# Side-chain changes in a minibinder for SecB

The target was the preprotein translocase subunit SecB from Lactobacillaceae. Its site comprised a β-strand, neighboring helices and nearby loops, with a mixture of charged and nonpolar side chains.

Target sequence: MSVLTFNGYTVKKMNYERNDNYKKTQNKMILSPKLSVKNRVYGDQIRIVLTVVVGSLTKPNVPFKVSCSVEGSFIYNVGEDSKHTGLNSLLEENCTAILYPYVRALVATLTNSSNEFPGYNMPTVNVASVLKEDAK

Starting minibinder, 69 residues: GFPYKLTSEFARKLYENPDLFEKLKKEIEQYFKKQGKKVKVNVEVDVEKDKNGNYELIIEITIEPLEEQ

Predicted starting complex, target first:
């Protein structure tokens, strides 16, 4: 039995909207995702909502705005955490890593469906790895 | 590491003691904000009692990549 059991996810939000203020430019556009992680711990149950927003409806060099949210359900098996990693580290590192590929796929699907703009693929870096950089 | 265990018991203690919650909320927010070196980090912390009487500690972390020149 592993320290963490993934019990699936649900899609809470999938939204694509074209930016009416978009003005085509000669330069390659750069889109950076904004990520939000909401953690809820209830006994040995963990619910995590991972939300991503890419783009803008107001910036003239950005063609669209995409918002996607997924909620994952997990069970924390405390008897299997012999390394004293702590629940907060497991929540940030393991749970978001499990959910990130699903959100990445949804964003790619929505942006590829525009039939006007190239699709957007989020980076493979997950939230927890960005936050866990060792300062030593 | 982060000095507090995030449990239902910890959440109940914070819910029942608003002065303690306000103090620890800032500590939790600063901890996660300081962890981001390559990103802009915003953190919100709250504590709730749900409709079933259970206590939940909620930590919402928002991350934006830093722009490169």
């Amino acid at each position: 039995m592993s320290v963490l059991t993934f019990n699936g996810y649900t899609v809470k939000k999938m939204n694509y909207e074209r930016n009416d203020n978009y003005k085509k430019t000669q330069n390659k556009m750069i889109l950076s995702p904004k990520l939000s992680v909401k953690n809820r711990v209830y006994g040995d149950q963990i619910r995590i909502v991972l939300t991503v927003v890419v783009g803008s409806l107001t910036k003239p060099n950005v063609p669209f705005k995409v918002s996607c949210s997924v909620e994952g359900s997990f069970i924390y098996n405390v008897g299997e955490d012999s390394k004293h990693t702590g629940l907060n580290s497991l929540l940030e590192e393991n749970c978001t890593a499990i959910l990130y590929p699903y959100v990445r796929a949804l964003v790619a699907t929505l942006t590829n469906s525009s039939n006007e703009f190239p699709g957007y693929n989020m980076p493979t870096v997950n939230v927890a790895s960005v936050l866990k950089e060792d300062a030593k | 590491g982060f000095p507090y265990k995030l449990t239902s018991e910890f959440a109940r203690k914070l819910y029942e003691n608003p002065d303690l919650f306000e103090k620890l909320k800032k500590e939790i927010e600063q901890y996660f904000k300081k962890q981001g070196k390559k990103v802009k980090v915003n953190v919100e912390v709250d504590v709730e009692k749900d409709k079933n009487g259970n206590y939940e500690l909620i930590i919402e972390i928002t991350i934006e990549p830093l722009e490169e020149q």

Nothing was measured experimentally; all structures and binding effects were computational predictions. Each trial was compared with the parent sequence, meaning the best design up to that point. The starting binder had no reliably modeled position on SecB.

## Trial 1: E56→D + P65→V

For E56→D + P65→V, predicted binding was lower. Both changes lay in the binder's second strand, where one shortened an acidic side chain and the other removed a proline's backbone constraint. Neither design docked reliably, so contacts could not explain the decline.

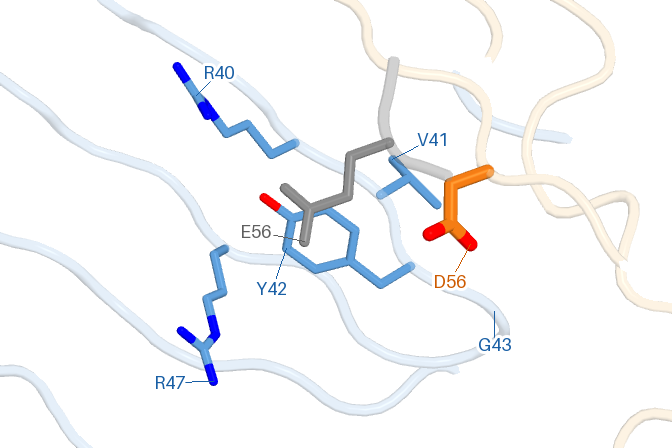
E56→D, with the old side chain in gray, the new one in orange, and target R40, V41, Y42, G43 and R47 in blue. Dashes in these pictures mark polar contacts in a single prediction; the text goes by what most predictions agree on, which may be fewer bonds.

## Trial 2: P65→R + E68→D

The binder was altered by P65→R + E68→D, and its predicted grip loosened. A flexible cation replaced the second-strand proline, and an acid in the terminal loop became shorter. The binder's placement remained uncertain, as did the cause.

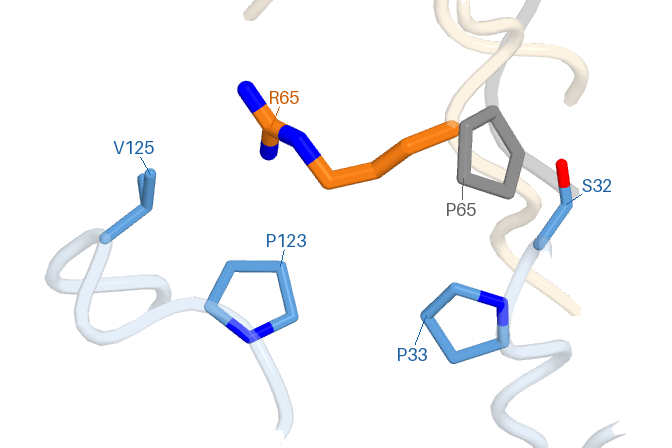
P65→R with target S32, P33, P123 and V125.

## Trial 3: F2→S + E60→Y

On this prediction, F2→S + E60→Y made binding weaker. The binder's opening loop lost an aromatic ring, while its second strand gained one in place of a charge. No dependable interface showed which mattered.

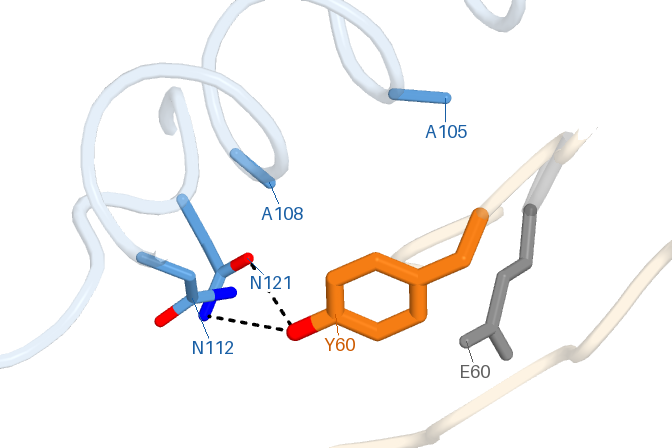
E60→Y with target A105, A108, N112 and N121, the old binder superimposed on the new pose.

## Trial 4: V39→Y + I58→L

The modeled changes were V39→Y + I58→L, and they appeared to impair binding. Each binder strand lost a β-branched residue. Such residues generally suit sheets, but there were no trustworthy contacts to support an explanation.

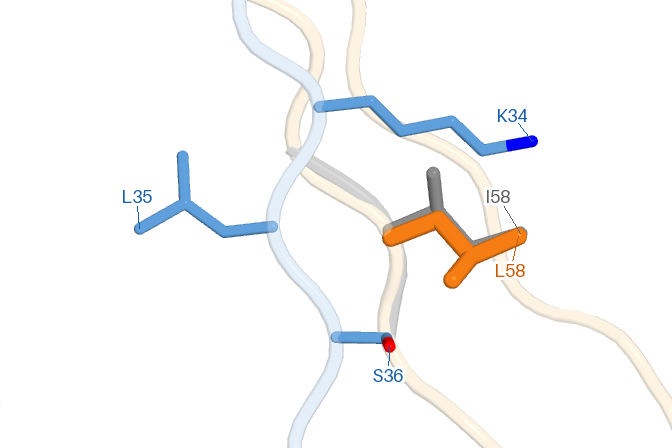
I58→L with target K34, L35 and S36, the old binder superimposed on the new pose.

## Trial 5: E56→L + T62→M

E56→L + T62→M could be thought of as a predicted downgrade to binding. Two polar side chains on the binder's second strand became nonpolar, without producing a well-defined complex.

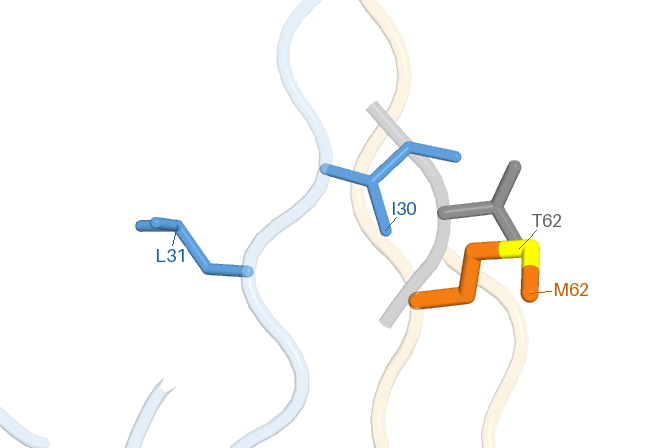
T62→M with target I30 and L31, the old binder superimposed on the new pose.

## Trial 6: I61→V + T62→W

The computed affinity of the I61→V + T62→W variant came out behind that of the parent sequence. One second-strand side chain was trimmed, and its neighbor became a bulky indole. Docking was again too uncertain to interpret.

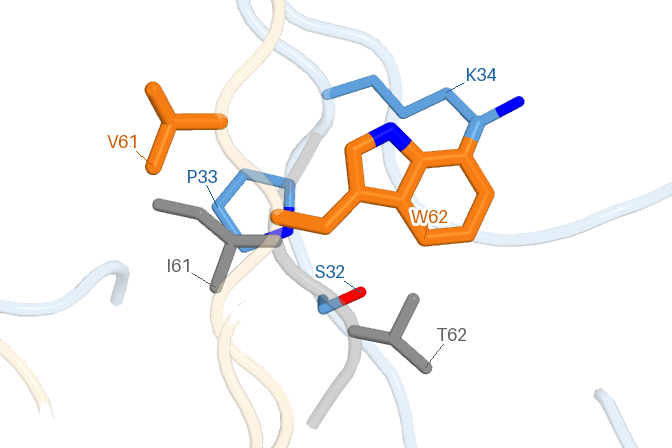
I61→V + T62→W with target S32, P33 and K34, the old binder superimposed on the new pose.

## Trial 7: I58→V + I59→Y

For I58→V + I59→Y, expected binding was lower. Adjacent isoleucines in the binder's second strand gave way to a smaller aliphatic group and an uncharged aromatic one. Neither could be assigned a target partner with confidence.

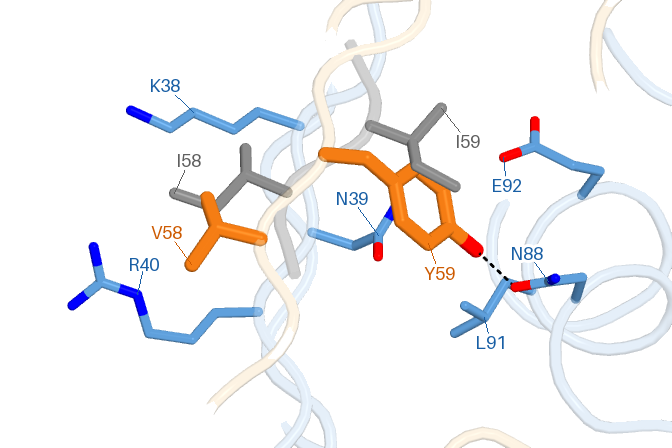
I58→V + I59→Y with target K38, N39, R40, N88, L91 and E92.

## Trial 8: N54→S + E64→F

Altering the binder by N54→S + E64→F loosened its modeled hold. Near opposite ends of the second strand, an amide became a hydroxyl and an acid became a phenyl ring. No clear interface accounted for the result, and the starting design remained the parent sequence.

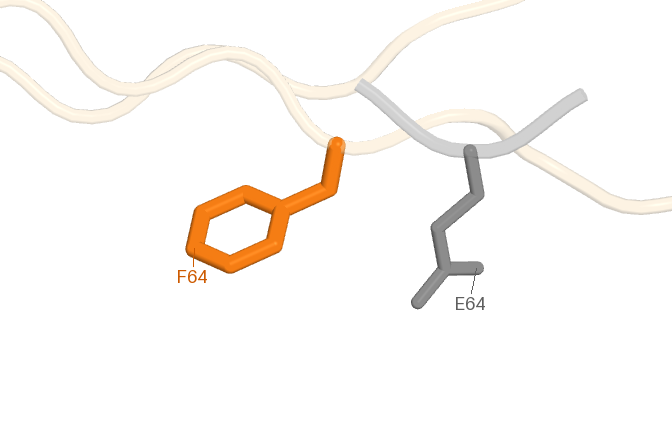
E64→F, the old binder superimposed on the new pose, with no target residue near enough to draw.

## Trial 9: K5→P + I59→R

On this prediction, K5→P + I59→R made binding stronger, and both changes were carried forward. The binder now took a definite position. Its second-strand R59 formed a backbone hydrogen bond with target N39 and a salt bridge with target E92, linking the strand and helical parts of the site.

Binder P5 only grazed target L87 and N88, although proline may have stiffened the opening loop usefully. The salt bridge, which neither isoleucine nor tyrosine could supply, was a plausible source of the gain, but the two changes were not separated.

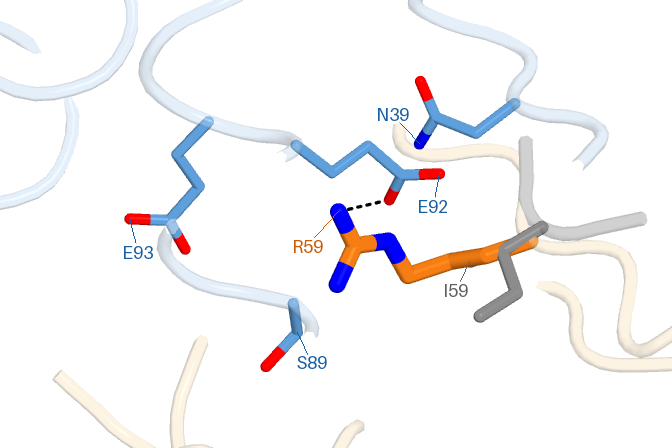
I59→R with target N39, S89, E92 and E93.

## Trial 10: L6→K + I61→L

When L6→K + I61→L was modeled, it appeared to impair binding severely. In the parent sequence, loop residue L6 nestled against target V41, L87, N88, S89 and E92 and bonded to the L87 backbone, while strand residue I61 paired with the backbone of target V37. The variant no longer docked reliably. Lysine probably suited the partly nonpolar patch poorly, and leucine may also have disturbed the strand.

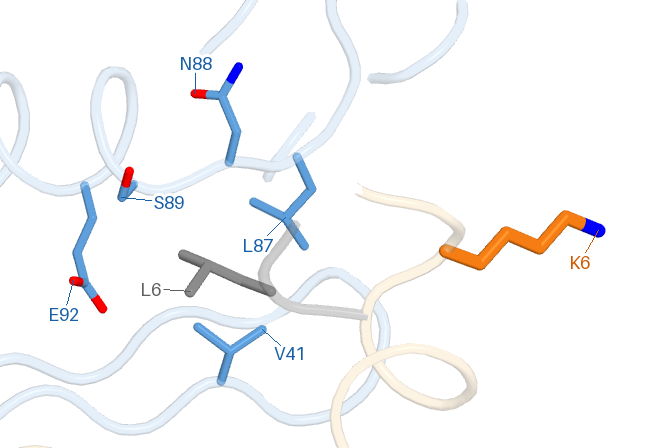
L6→K with target V41, L87, N88, S89 and E92, the variant superimposed on the earlier pose.

## Trial 11: E16→K + R59→I

E16→K + R59→I amounted to a large downgrade in predicted binding. Binder E16, in the first helix, had made no consistent target contact, whereas R59 had engaged target N39 and E92. The defined pose vanished even with binder P5 retained. This pointed toward the lost salt bridge, without excluding an effect of the charge reversal.

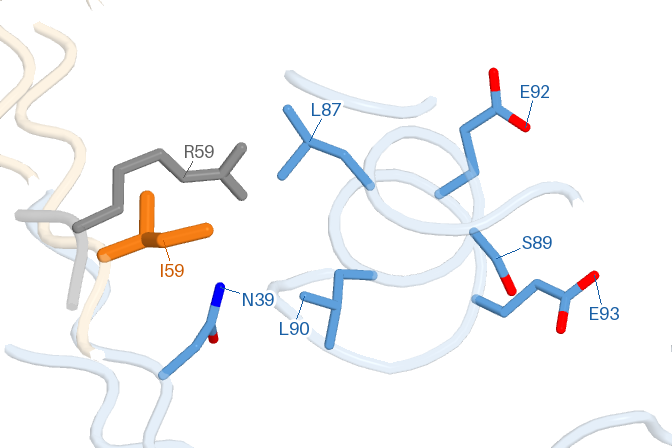
R59→I with target N39, L87, S89, L90, E92 and E93.

## Trial 12: F21→R + F32→Y

Set against the parent sequence, the F21→R + F32→Y variant came out far ahead in computed affinity, and both changes were kept. Both lay in the binder's second helix. Y32 preserved phenylalanine's packing against target L131 and added a hydrogen bond to target E93, as a hydroxyl-bearing ring can. Binder position 21 had no lasting target contact before or after, though it could have contributed indirectly.

Elsewhere, binder P3 gained packing with target N88, binder D50 a hydrogen bond to target Y42, and binder L57 backbone pairing with target V41. A backbone hydrogen bond between binder F2 and target S89 was lost.

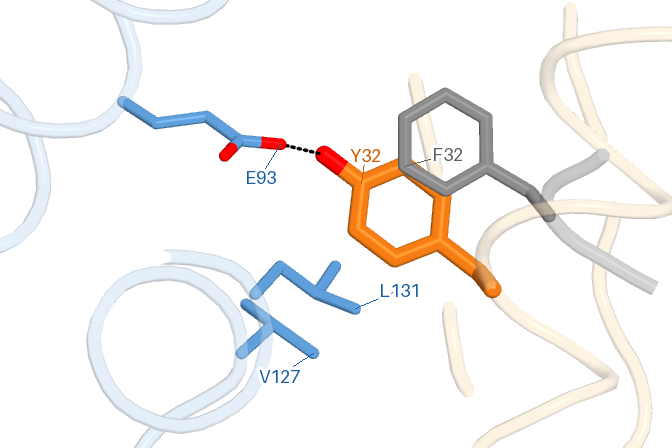
F32→Y with target E93, V127 and L131.

## Trial 13: R59→I + E68→D

For R59→I + E68→D, predicted binding was lower. Binder I59 kept the backbone pairing with target N39 but could not form the E92 salt bridge, and the shortened loop acid lost a marginal contact with target I30. The binder shifted: its P3 left target N88 and L90, and its Y4 switched backbone partners from target S89 to L87. New contacts, including binder Y32 with target E92, apparently did not compensate.

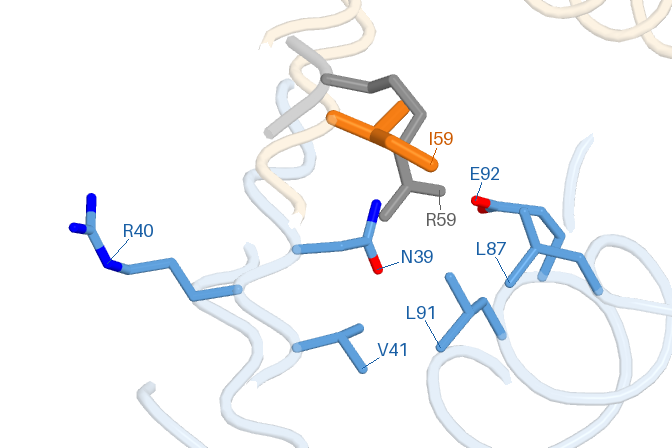
R59→I with target N39, R40, V41, L87, L91 and E92.

## Trial 14: F2→L + R59→I

The binder was altered by F2→L + R59→I, which loosened its predicted grip. Loop position 2 merely exchanged faint contacts with target S89 and E93 for one with L87. Pairing with target N39 again survived while the salt bridge disappeared, and the pose shifted at the expense of binder P3 and Y4 contacts. The repetition suggested that arginine helped hold the whole binder in place.

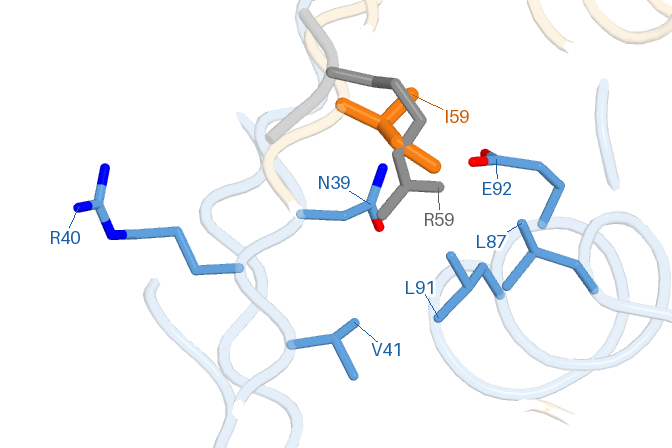
R59→I among target N39, R40, V41, L87, L91 and E92.

## Trial 15: R59→I + T62→I

On this prediction, R59→I + T62→I made binding much weaker. Binder T62 had rested against target K34 and hydrogen-bonded to S36. With both polar side chains gone, the binder adopted a different pose, its I59 brushing target L31, S32 and P33 and its I62 lying against target K28 and I30. The polar interactions had probably helped specify the strand's alignment.

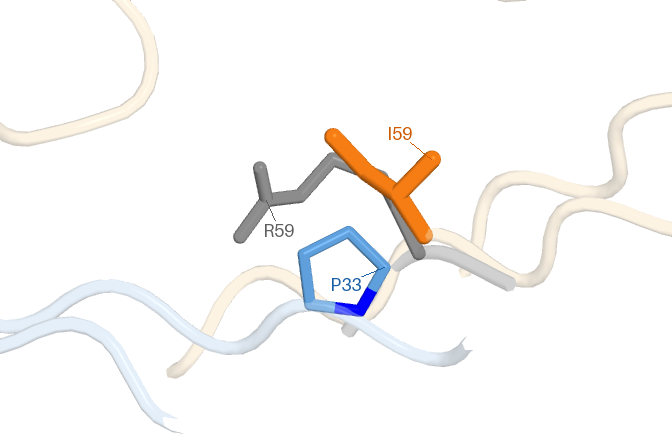
R59→I with target P33, the old binder superimposed on the new pose.

## Trial 16: Y4→S + Q35→I

The modeled pair was Y4→S + Q35→I, and it appeared to impair binding greatly. Binder Y4 had packed against target S89 and bonded to its backbone, while Q35 in the second helix had lightly touched target V127 and V130. Neither replacement held a contact, and binder P3 and L6 lost some packing as the pose moved. The tyrosine ring may have helped seat the opening loop.

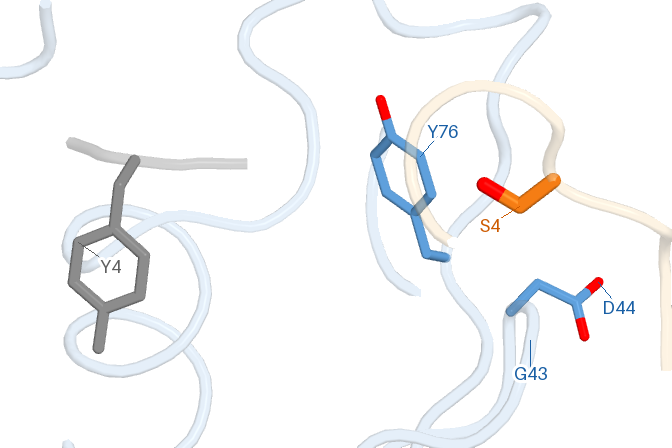
Y4→S with target G43, D44 and Y76, the old binder superimposed on the new pose.

## Trial 17: P5→E + R59→N

P5→E + R59→N could be regarded as a major downgrade to expected binding. Binder N59 paired with and packed against target N39, but this short, neutral residue offered no salt bridge to target E92. Binder E5 lost proline's light contacts, and the shifted loop gave up its P3 packing and Y4 backbone pairing. Both lost rigidity and less favorable charge could have contributed.

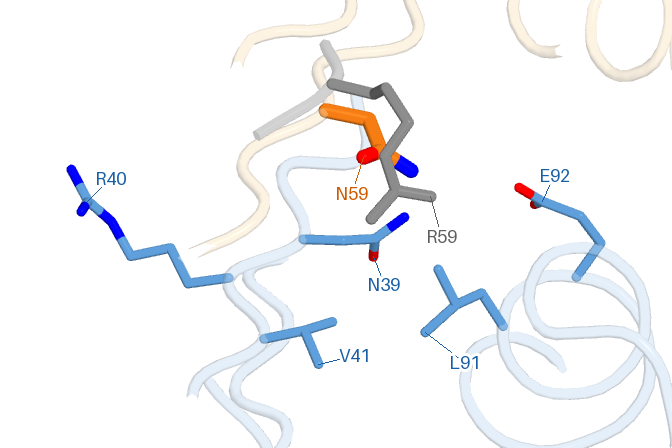
R59→N with target N39, R40, V41, L91 and E92.

## Trial 18: L6→R + I58→Y

The predicted affinity of the L6→R + I58→Y variant came out far behind that of the parent sequence. Binder R6 retained none of leucine's contacts, and neighboring loop interactions were lost as the pose shifted. Binder I58 had lain against target K38 and R40, whereas tyrosine met only K38. As with lysine earlier, a long cation seemed a poor substitute for L6, although neither was tested alone.

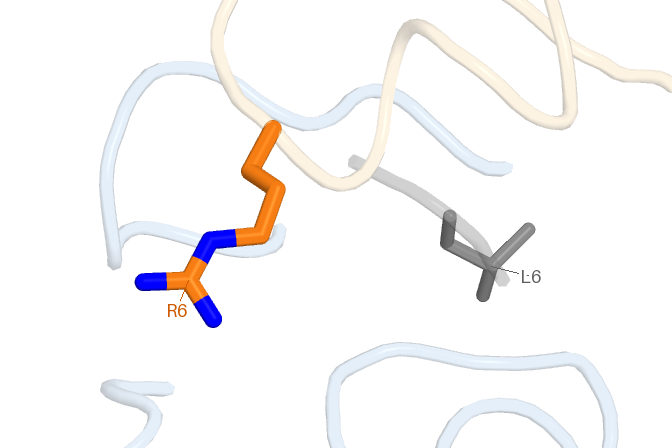
L6→R, the old binder superimposed on the new pose, with no target residue near enough to draw.

## The best design and what the predictions favored

The overall best came from trial 12. It carried K5→P + F21→R + F32→Y + I59→R and was predicted to bind far better than the start, through a confidently modeled interface.

Final sequence: GFPYPLTSEFARKLYENPDLREKLKKEIEQYYKKQGKKVKVNVEVDVEKDKNGNYELIREITIEPLEEQ

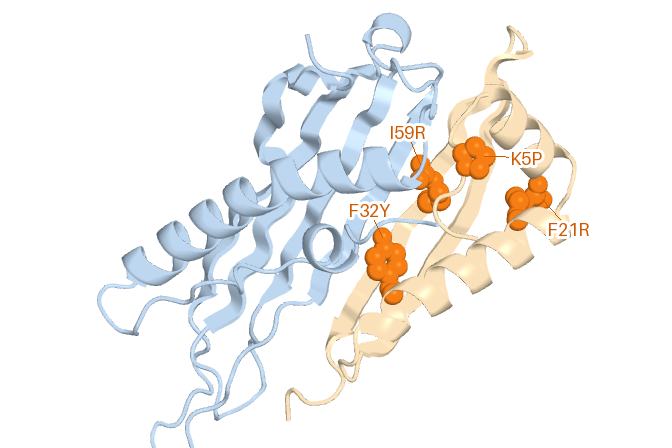
The final complex, with the target in pale blue, the binder in pale orange and side chains differing from the start as orange spheres.

The predictions favored a binder that extended the target's sheet, with binder L57, R59, I61 and I63 pairing with the backbones of target V41, N39, V37 and L35, respectively. Alongside, the binder offered an acid at 56 to target R40, an aliphatic group at 58 to K38 and R40, a hydroxyl at 62 to S36, and polar groups at 50 and 54 to Y42.

Toward the target's helices, they favored a long cation at binder position 59 for target E92, and tyrosines at 31 and 32 that bonded to target E93 while packing against L131. The binder's opening loop fared best with P3, an aromatic Y4, a rigid P5 and a nonpolar L6 along target residues 87–90.

Since every trial paired two changes, these preferences remained inferences. Within that limit, the predictions argued against placing a cation at binder position 6, shrinking Y4, making T62 nonpolar or giving up the arginine at 59.